Client: The target is an SMI1/KNR4 family protein from Bacteroidaceae: MRNLESNTETEVCDLEKRLGIAIPKVYKDFLMNVSNGFDIMNCTLALHGCRTSYNRSDLDSWYLLGTYEYDGSKLYLNTLDDKIYYCDRYDATPLKSWDSLSAMLTSDIERIFGLFDADGHCIDEDVPTTPVVI

My starting design is a 63-residue minibinder: SRRERRRRERRQLEMILRMLEQTEEFLERVLKLMGGEDEAIKRILQRIKDFAERIREVLREMN

Predicted structure:
């Protein structure tokens, strides 16, 4: 049996209190039933759990969802519009968005698996593994 | 050495298989949250299962 942990209701309540924001129900359900932090393909994308998530420093309503290992760029949930934003590490400028958590997960997980060949080897170690390549 | 190289390859494949199995469980939980009706997630799940089975076949041939 695979042993993935989820956050408790208490942990989610503590998260909302710590951040001073209301987290949309669909994402609270995700934290409680799906993920207390999960690394997709060896941290190509690291999704945060309740203890490792924070507000964006200049926009309190933006909740940190994940970090890409390649360059430290970030995924945020904007709790005012329920959209997911991919942002540069240093400038925090939004470079890509998805209309929902589900749209982001399906699009980006499919993209990440495309970085590996049928035998599980990374196709090119030197190519950026992030959703936007400049 | 040849024996050491095969051990490293096996460990790498076992690590990839573990990551695939964990991702499969993650997506099964996402699908359950969606009421079992998300076709894009179902397609990704099938691709992961096929990929994991390919890795298992390679591991069996290395024994």
């Amino acid at each position: 049996m695979r042993n993935l942990e989820s956050n408790t209701e208490t942990e989610v309540c503590d998260l909302e209190k710590r951040l001073g924001i209301a987290i949309p129900k669909v994402y609270k359900d995700f934290l409680m039933n799906v993920s207390n932090g999960f690394d997709i393909m060896n941290c190509t994308l690291a999704l945060h759990g309740c203890r490792t998530s924070y507000n964006r420093s200049d926009l309190d309503s933006w909740y940190l969802l994940g970090t890409y290992e390649y360059d430290g760029s970030k995924l945020y949930l904007n709790t005012l519009d329920d959209k997911i934003y991919y942002c540069d590490r240093y400038d925090a400028t939004p470079l890509k968005s998805w209309d929902s958590l589900s749209a982001m997960l399906t699009s980006d997980i499919e993209r990440i698996f495309g970085l590996f060949d049928a035998d599980g080897h990374c196709i090119d170690e030197d190519v950026p593994t992030t959703p936007v390549v400049i | 050495s040849r024996r050491e190289r095969r051990r490293r390859e096996r460990r790498q494949l076992e690590m990839i298989l573990r990551m695939l199995e964990q991702t499969e469980e993650f997506l099964e939980r996402v699908l359950k949250l969606m009421g079992g009706e998300d076709e894009a997630i179902k397609r990704i799940l099938q691709r992961i299962k096929d990929f994991a089975e390919r890795i298992r076949e390679v591991l069996r041939e290395m024994n």

Where does it sit?

Consultant: Its two helices cover a hydrophobic patch including target Phe30, Val34, Phe38, Leu105 and Phe113, bordered by Glu110 and the loop from Phe116 to His121. All structures and outcomes here are computed, not measured, and real binding may differ. Each round is compared with the reference, the best design so far.

Client: What does R29M/I44A do?

Consultant: It comes out behind in the prediction. Binder Arg29 gives up hydrogen bonds to target Leu4 and Ser6, and Ile44 its packing against target Thr106 and Glu110. The variant cannot be placed reliably, so the cause stays uncertain.

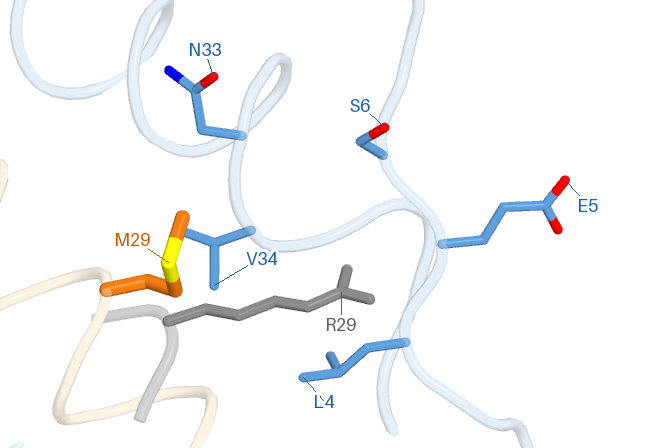
R29M near target Leu4, Ser6 and Val34, with the old side chain gray, the new orange and target residues blue. Dashes in these pictures mark polar contacts in a single prediction; the text follows the consensus of the predictions, so the two can differ.

Client: And I41L?

Consultant: The prediction is essentially level. Isoleucine only grazes the target, while leucine rests on target Thr106, but binder Arg29 loses its packing against target Leu4. The start remains the reference.

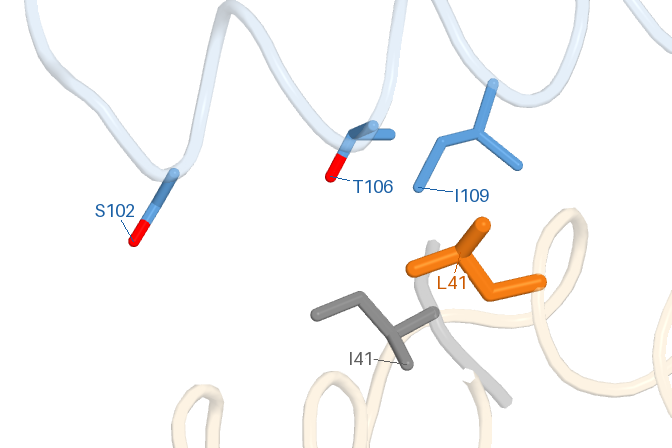
I41L beside target Ser102, Thr106 and Ile109.

Client: What about I16L?

Consultant: A large predicted gain, and the new reference. Isoleucine touches only target Gly120; leucine also reaches Phe116. Branching farther from the backbone probably fits this loop better. Binder Leu13 and Phe51 gain loop contacts too, and Glu9 now hydrogen-bonds to target His121.

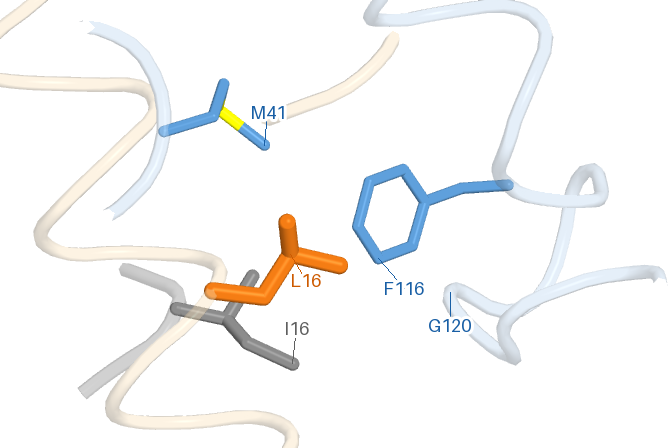
I16L beside target Met41, Phe116 and Gly120.

Client: How does I44M/R47M fare?

Consultant: It falls behind in the prediction. Binder Met44 adds target Thr106, but Met47 merely lies against target Glu110, where arginine forms a salt bridge. Losing that charge pair may matter, though neither change is isolated.

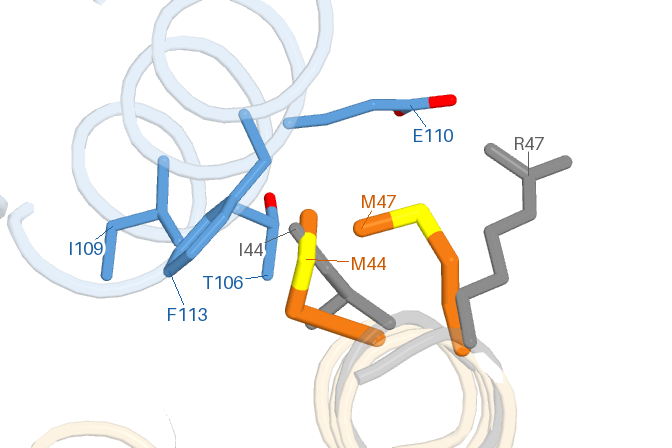
I44M/R47M near target Thr106, Ile109 and Glu110.

Client: And M19V?

Consultant: The predicted loss is large. Methionine spans target Met41 and Asn42, while valine reaches only Met41, and binder Leu16 leaves target Phe116. Length seems important here.

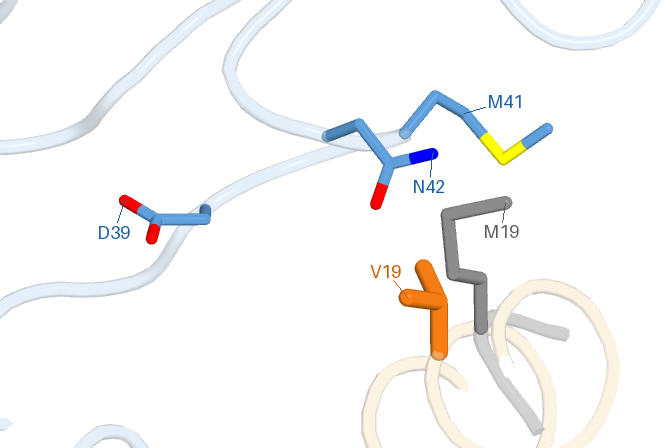
M19V beside target Met41 and Asn42.

Client: What happens with E9V?

Consultant: A predicted loss. Valine cannot hydrogen-bond to target His121, and the binder shifts, taking its Leu13 and Leu16 off the target loop. The glutamate may help hold that end in place.

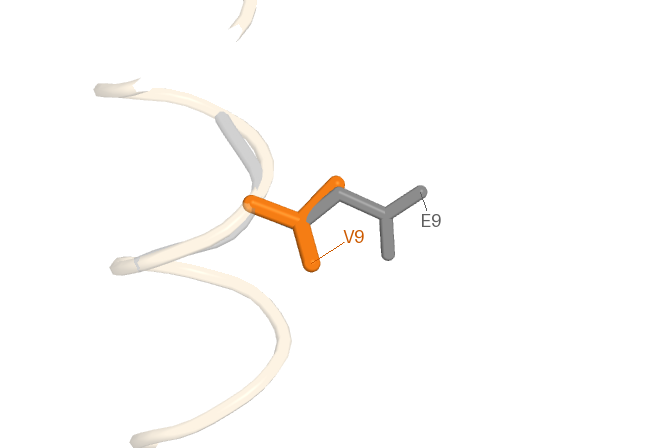
E9V, with the old binder laid onto the new pose.

Client: And F26M/L33M?

Consultant: This pair comes out ahead in the prediction and is carried forward. Binder Met26 keeps target Phe30, Val34 and Phe38, trading Leu47 and Leu105 for Leu4. Binder Met33 keeps target Asp29 and Phe30 but releases Val34. Flexible methionines may make room for binder Val30, which now meets target Phe30 and Val34.

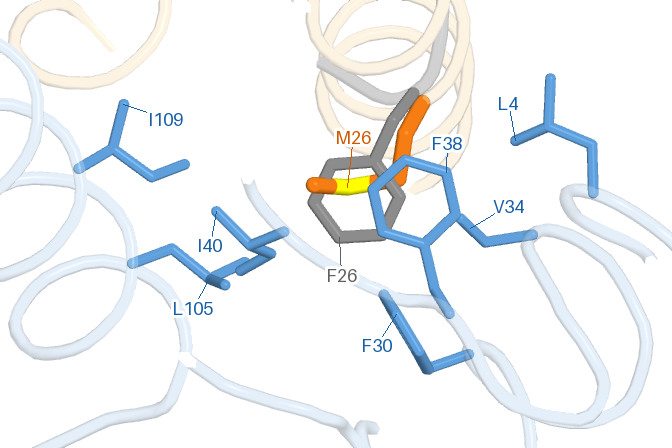
F26M among target Leu4, Phe30, Val34 and Phe38.

Client: What about L13S/R29I?

Consultant: It lands far behind in the prediction. Binder Ser13 swaps packing on target Gly120 for a hydrogen bond to the Asp119 backbone, while Ile29 cannot make arginine's bonds to the target backbone at Leu4 and Val34. Binder Arg54's salt bridge to target Asp119 also goes. Either change could be responsible.

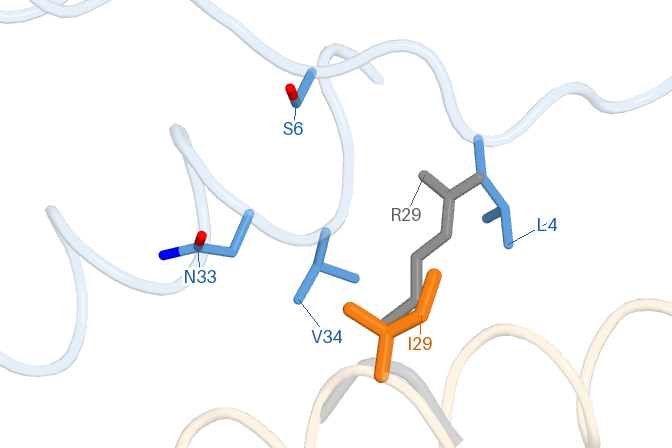
R29I near target Leu4, Asn33 and Val34.

Client: And L13H/M34W?

Consultant: No real predicted difference, so the reference stays. Binder His13 trades target Gly120 for His121 and a bond to the Asp119 backbone, and Trp34 adds target Val26. Lost contacts, including binder Val30's with target Leu105, may offset these.

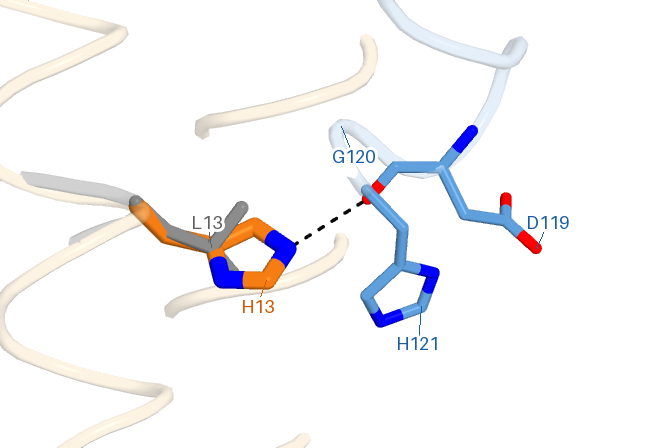
L13H beside target Asp119, Gly120 and His121.

Client: What does V30L do?

Consultant: It brings a predicted loss. Leucine keeps target Phe30 and Val34 but loses Leu105, and binder Leu16 slips off target Phe116. The extra bulk may nudge the helix out of place.

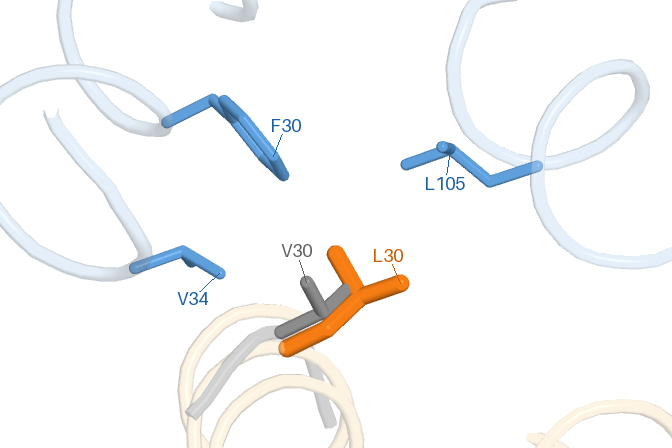
V30L among target Phe30, Val34 and Leu105.

Client: How about I44L/I48A?

Consultant: A predicted gain, making this the reference. Binder Leu44 keeps target Ile109 and Glu110 and exchanges Thr106 for Phe113, which the smaller binder Ala48 still touches. The pair may share the space around that ring better, but neither earns the credit alone.

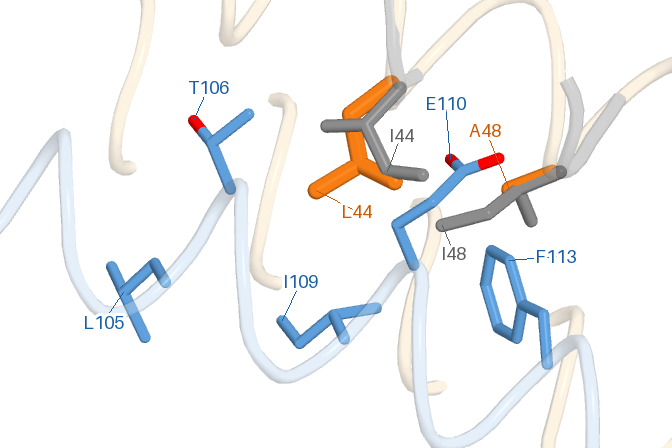
I44L/I48A near target Ile109, Glu110 and Phe113.

Client: And E25D/R54M?

Consultant: The prediction puts it far behind. The shorter binder Asp25 no longer holds target Leu4, and neutral Met54 forfeits the salt bridge to target Asp119, only brushing Ala118. Reach and charge could both matter.

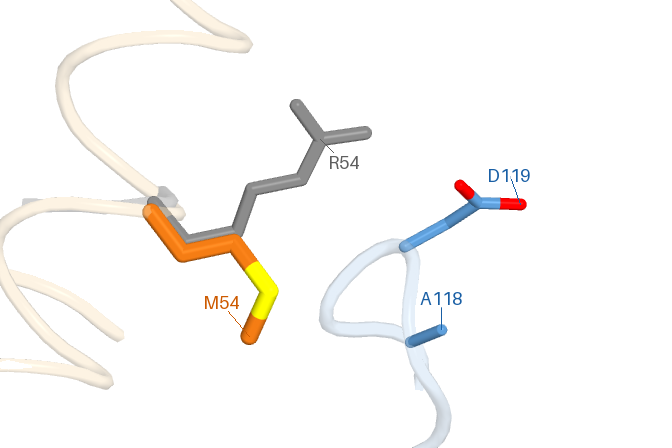
R54M near target Ala118 and Asp119.

Client: What about L16V/F51Y?

Consultant: It comes out behind in the prediction. Binder Val16 hardly reaches the target. Binder Tyr51 bonds to the target's Asp117 backbone and touches Ala118, but abandons Phe113, Phe116 and Gly120. The new bond apparently cannot repay the lost packing.

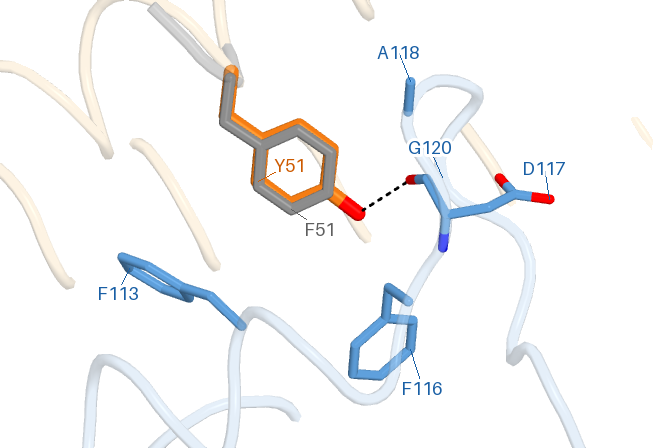
F51Y near target Phe113, Phe116, Asp117 and Ala118.

Client: And E9D/I41R?

Consultant: A large predicted loss. It shortens the binder side chain that bonds to target His121 and puts a long, charged one near target Leu105 and Thr106. With no dependable model of the complex, contacts cannot explain the result.

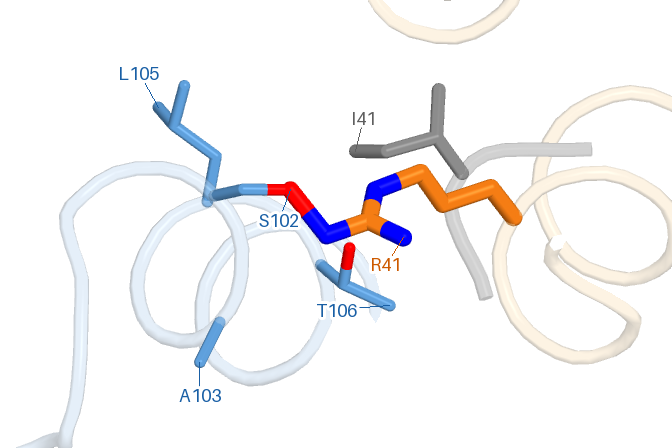
I41R near target Ser102, Leu105 and Thr106.

Client: What does M26F do?

Consultant: It roughly ties in the prediction, and binder Met26 stays. Phenylalanine drops target Leu4 and adds Ile40, Leu47, Leu105 and Ile109, so touching more need not help. This hints that L33M mattered in the earlier pair, although the background now differs.

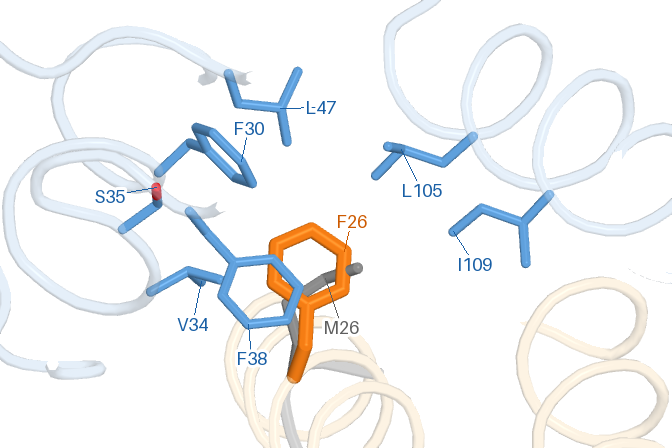
M26F among target Phe30, Phe38, Leu47 and Leu105.

Client: And T23I/M26Q?

Consultant: The result is a predicted loss. Binder Ile23 adds target Ile109, but Gln26 loses target Phe30 and Val34. A polar amide plausibly suits this oily patch poorly, though T23I could contribute.

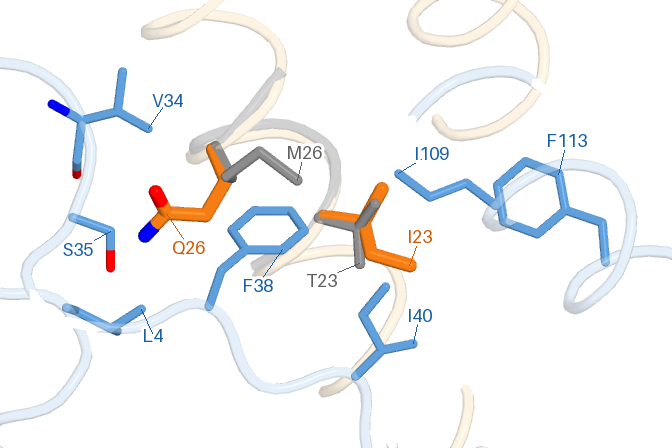
T23I/M26Q near target Val34, Phe38, Ile109 and Phe113.

Client: How does V30L fare on this reference?

Consultant: Behind again in the prediction. Leucine once more loses target Leu105, and binder Met26 and Met34 lose target Phe30 and Ser102 respectively. The repeat suggests a space sized for valine.

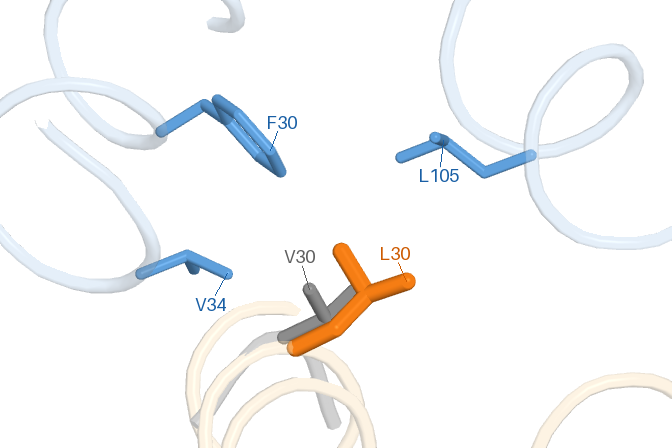
V30L beside target Phe30, Val34 and Leu105.

Client: What about L20F?

Consultant: It gives a predicted loss. The ring keeps target Met41 and Phe113 and adds Phe116, but binder Glu9 and Leu13 lose target His121 and Gly120. It may wedge that loop away.

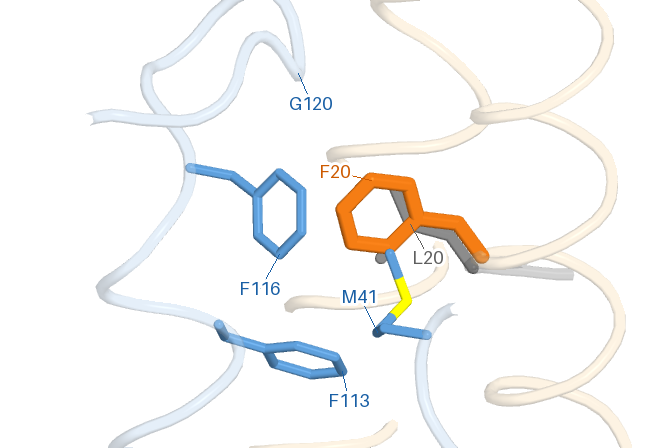
L20F among target Met41, Phe113 and Phe116.

Client: And L16M/M33H?

Consultant: That trails the reference in the prediction. Binder Met16 adds target Met41, while His33 leaves target Asp29 and Phe30 for Asn33, and binder Val30 loses target Leu105. Poorer hydrophobic cover may be the cause, but the changes are not separated.

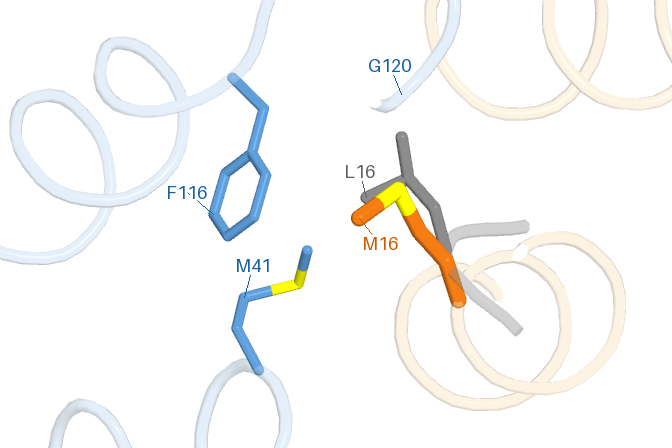
L16M beside target Met41, Phe116 and Gly120.

Client: Which design is best overall?

Consultant: The one carrying I16L/F26M/L33M/I44L/I48A, far ahead of the start in the prediction and with a confidently modelled interface: SRRERRRRERRQLEMLLRMLEQTEEMLERVLKMMGGEDEAIKRLLQRAKDFAERIREVLREMN

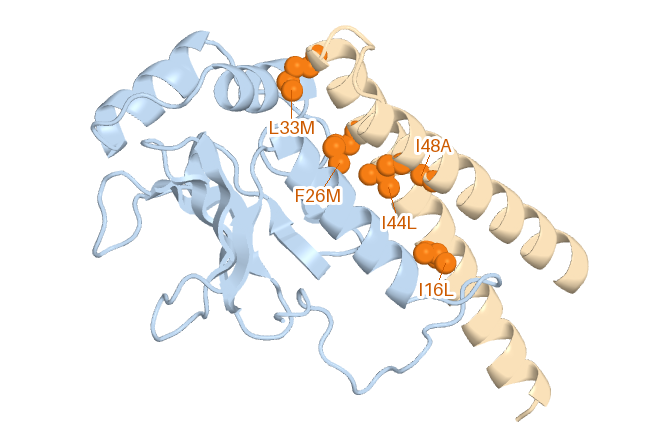
The final complex, with the target pale blue, the binder pale orange and side chains that differ from the start as orange spheres.

Client: So what does this target want from a binder?

Consultant: The predictions favor hydrophobic side chains matched to the space available. On the binder's first helix, that means Leu16 against target Phe116 and Gly120, a long Met19 across target Met41 and Asn42, and Leu20 against target Phe113. Around target Phe30, they favor binder methionine or phenylalanine at 26, compact Val30 and Met33. On the second helix, Leu44, Ala48 and Phe51 gather around target Phe113.

At the edges, the favored designs keep polar links: binder Glu9 to target His121, Arg29 to the target backbone, and Arg47 and Arg54 to target Glu110 and Asp119, though the evidence for the arginines comes only from paired changes. The predictions argue against removing those links, shortening binder position 19, or adding bulk at 20 or 30.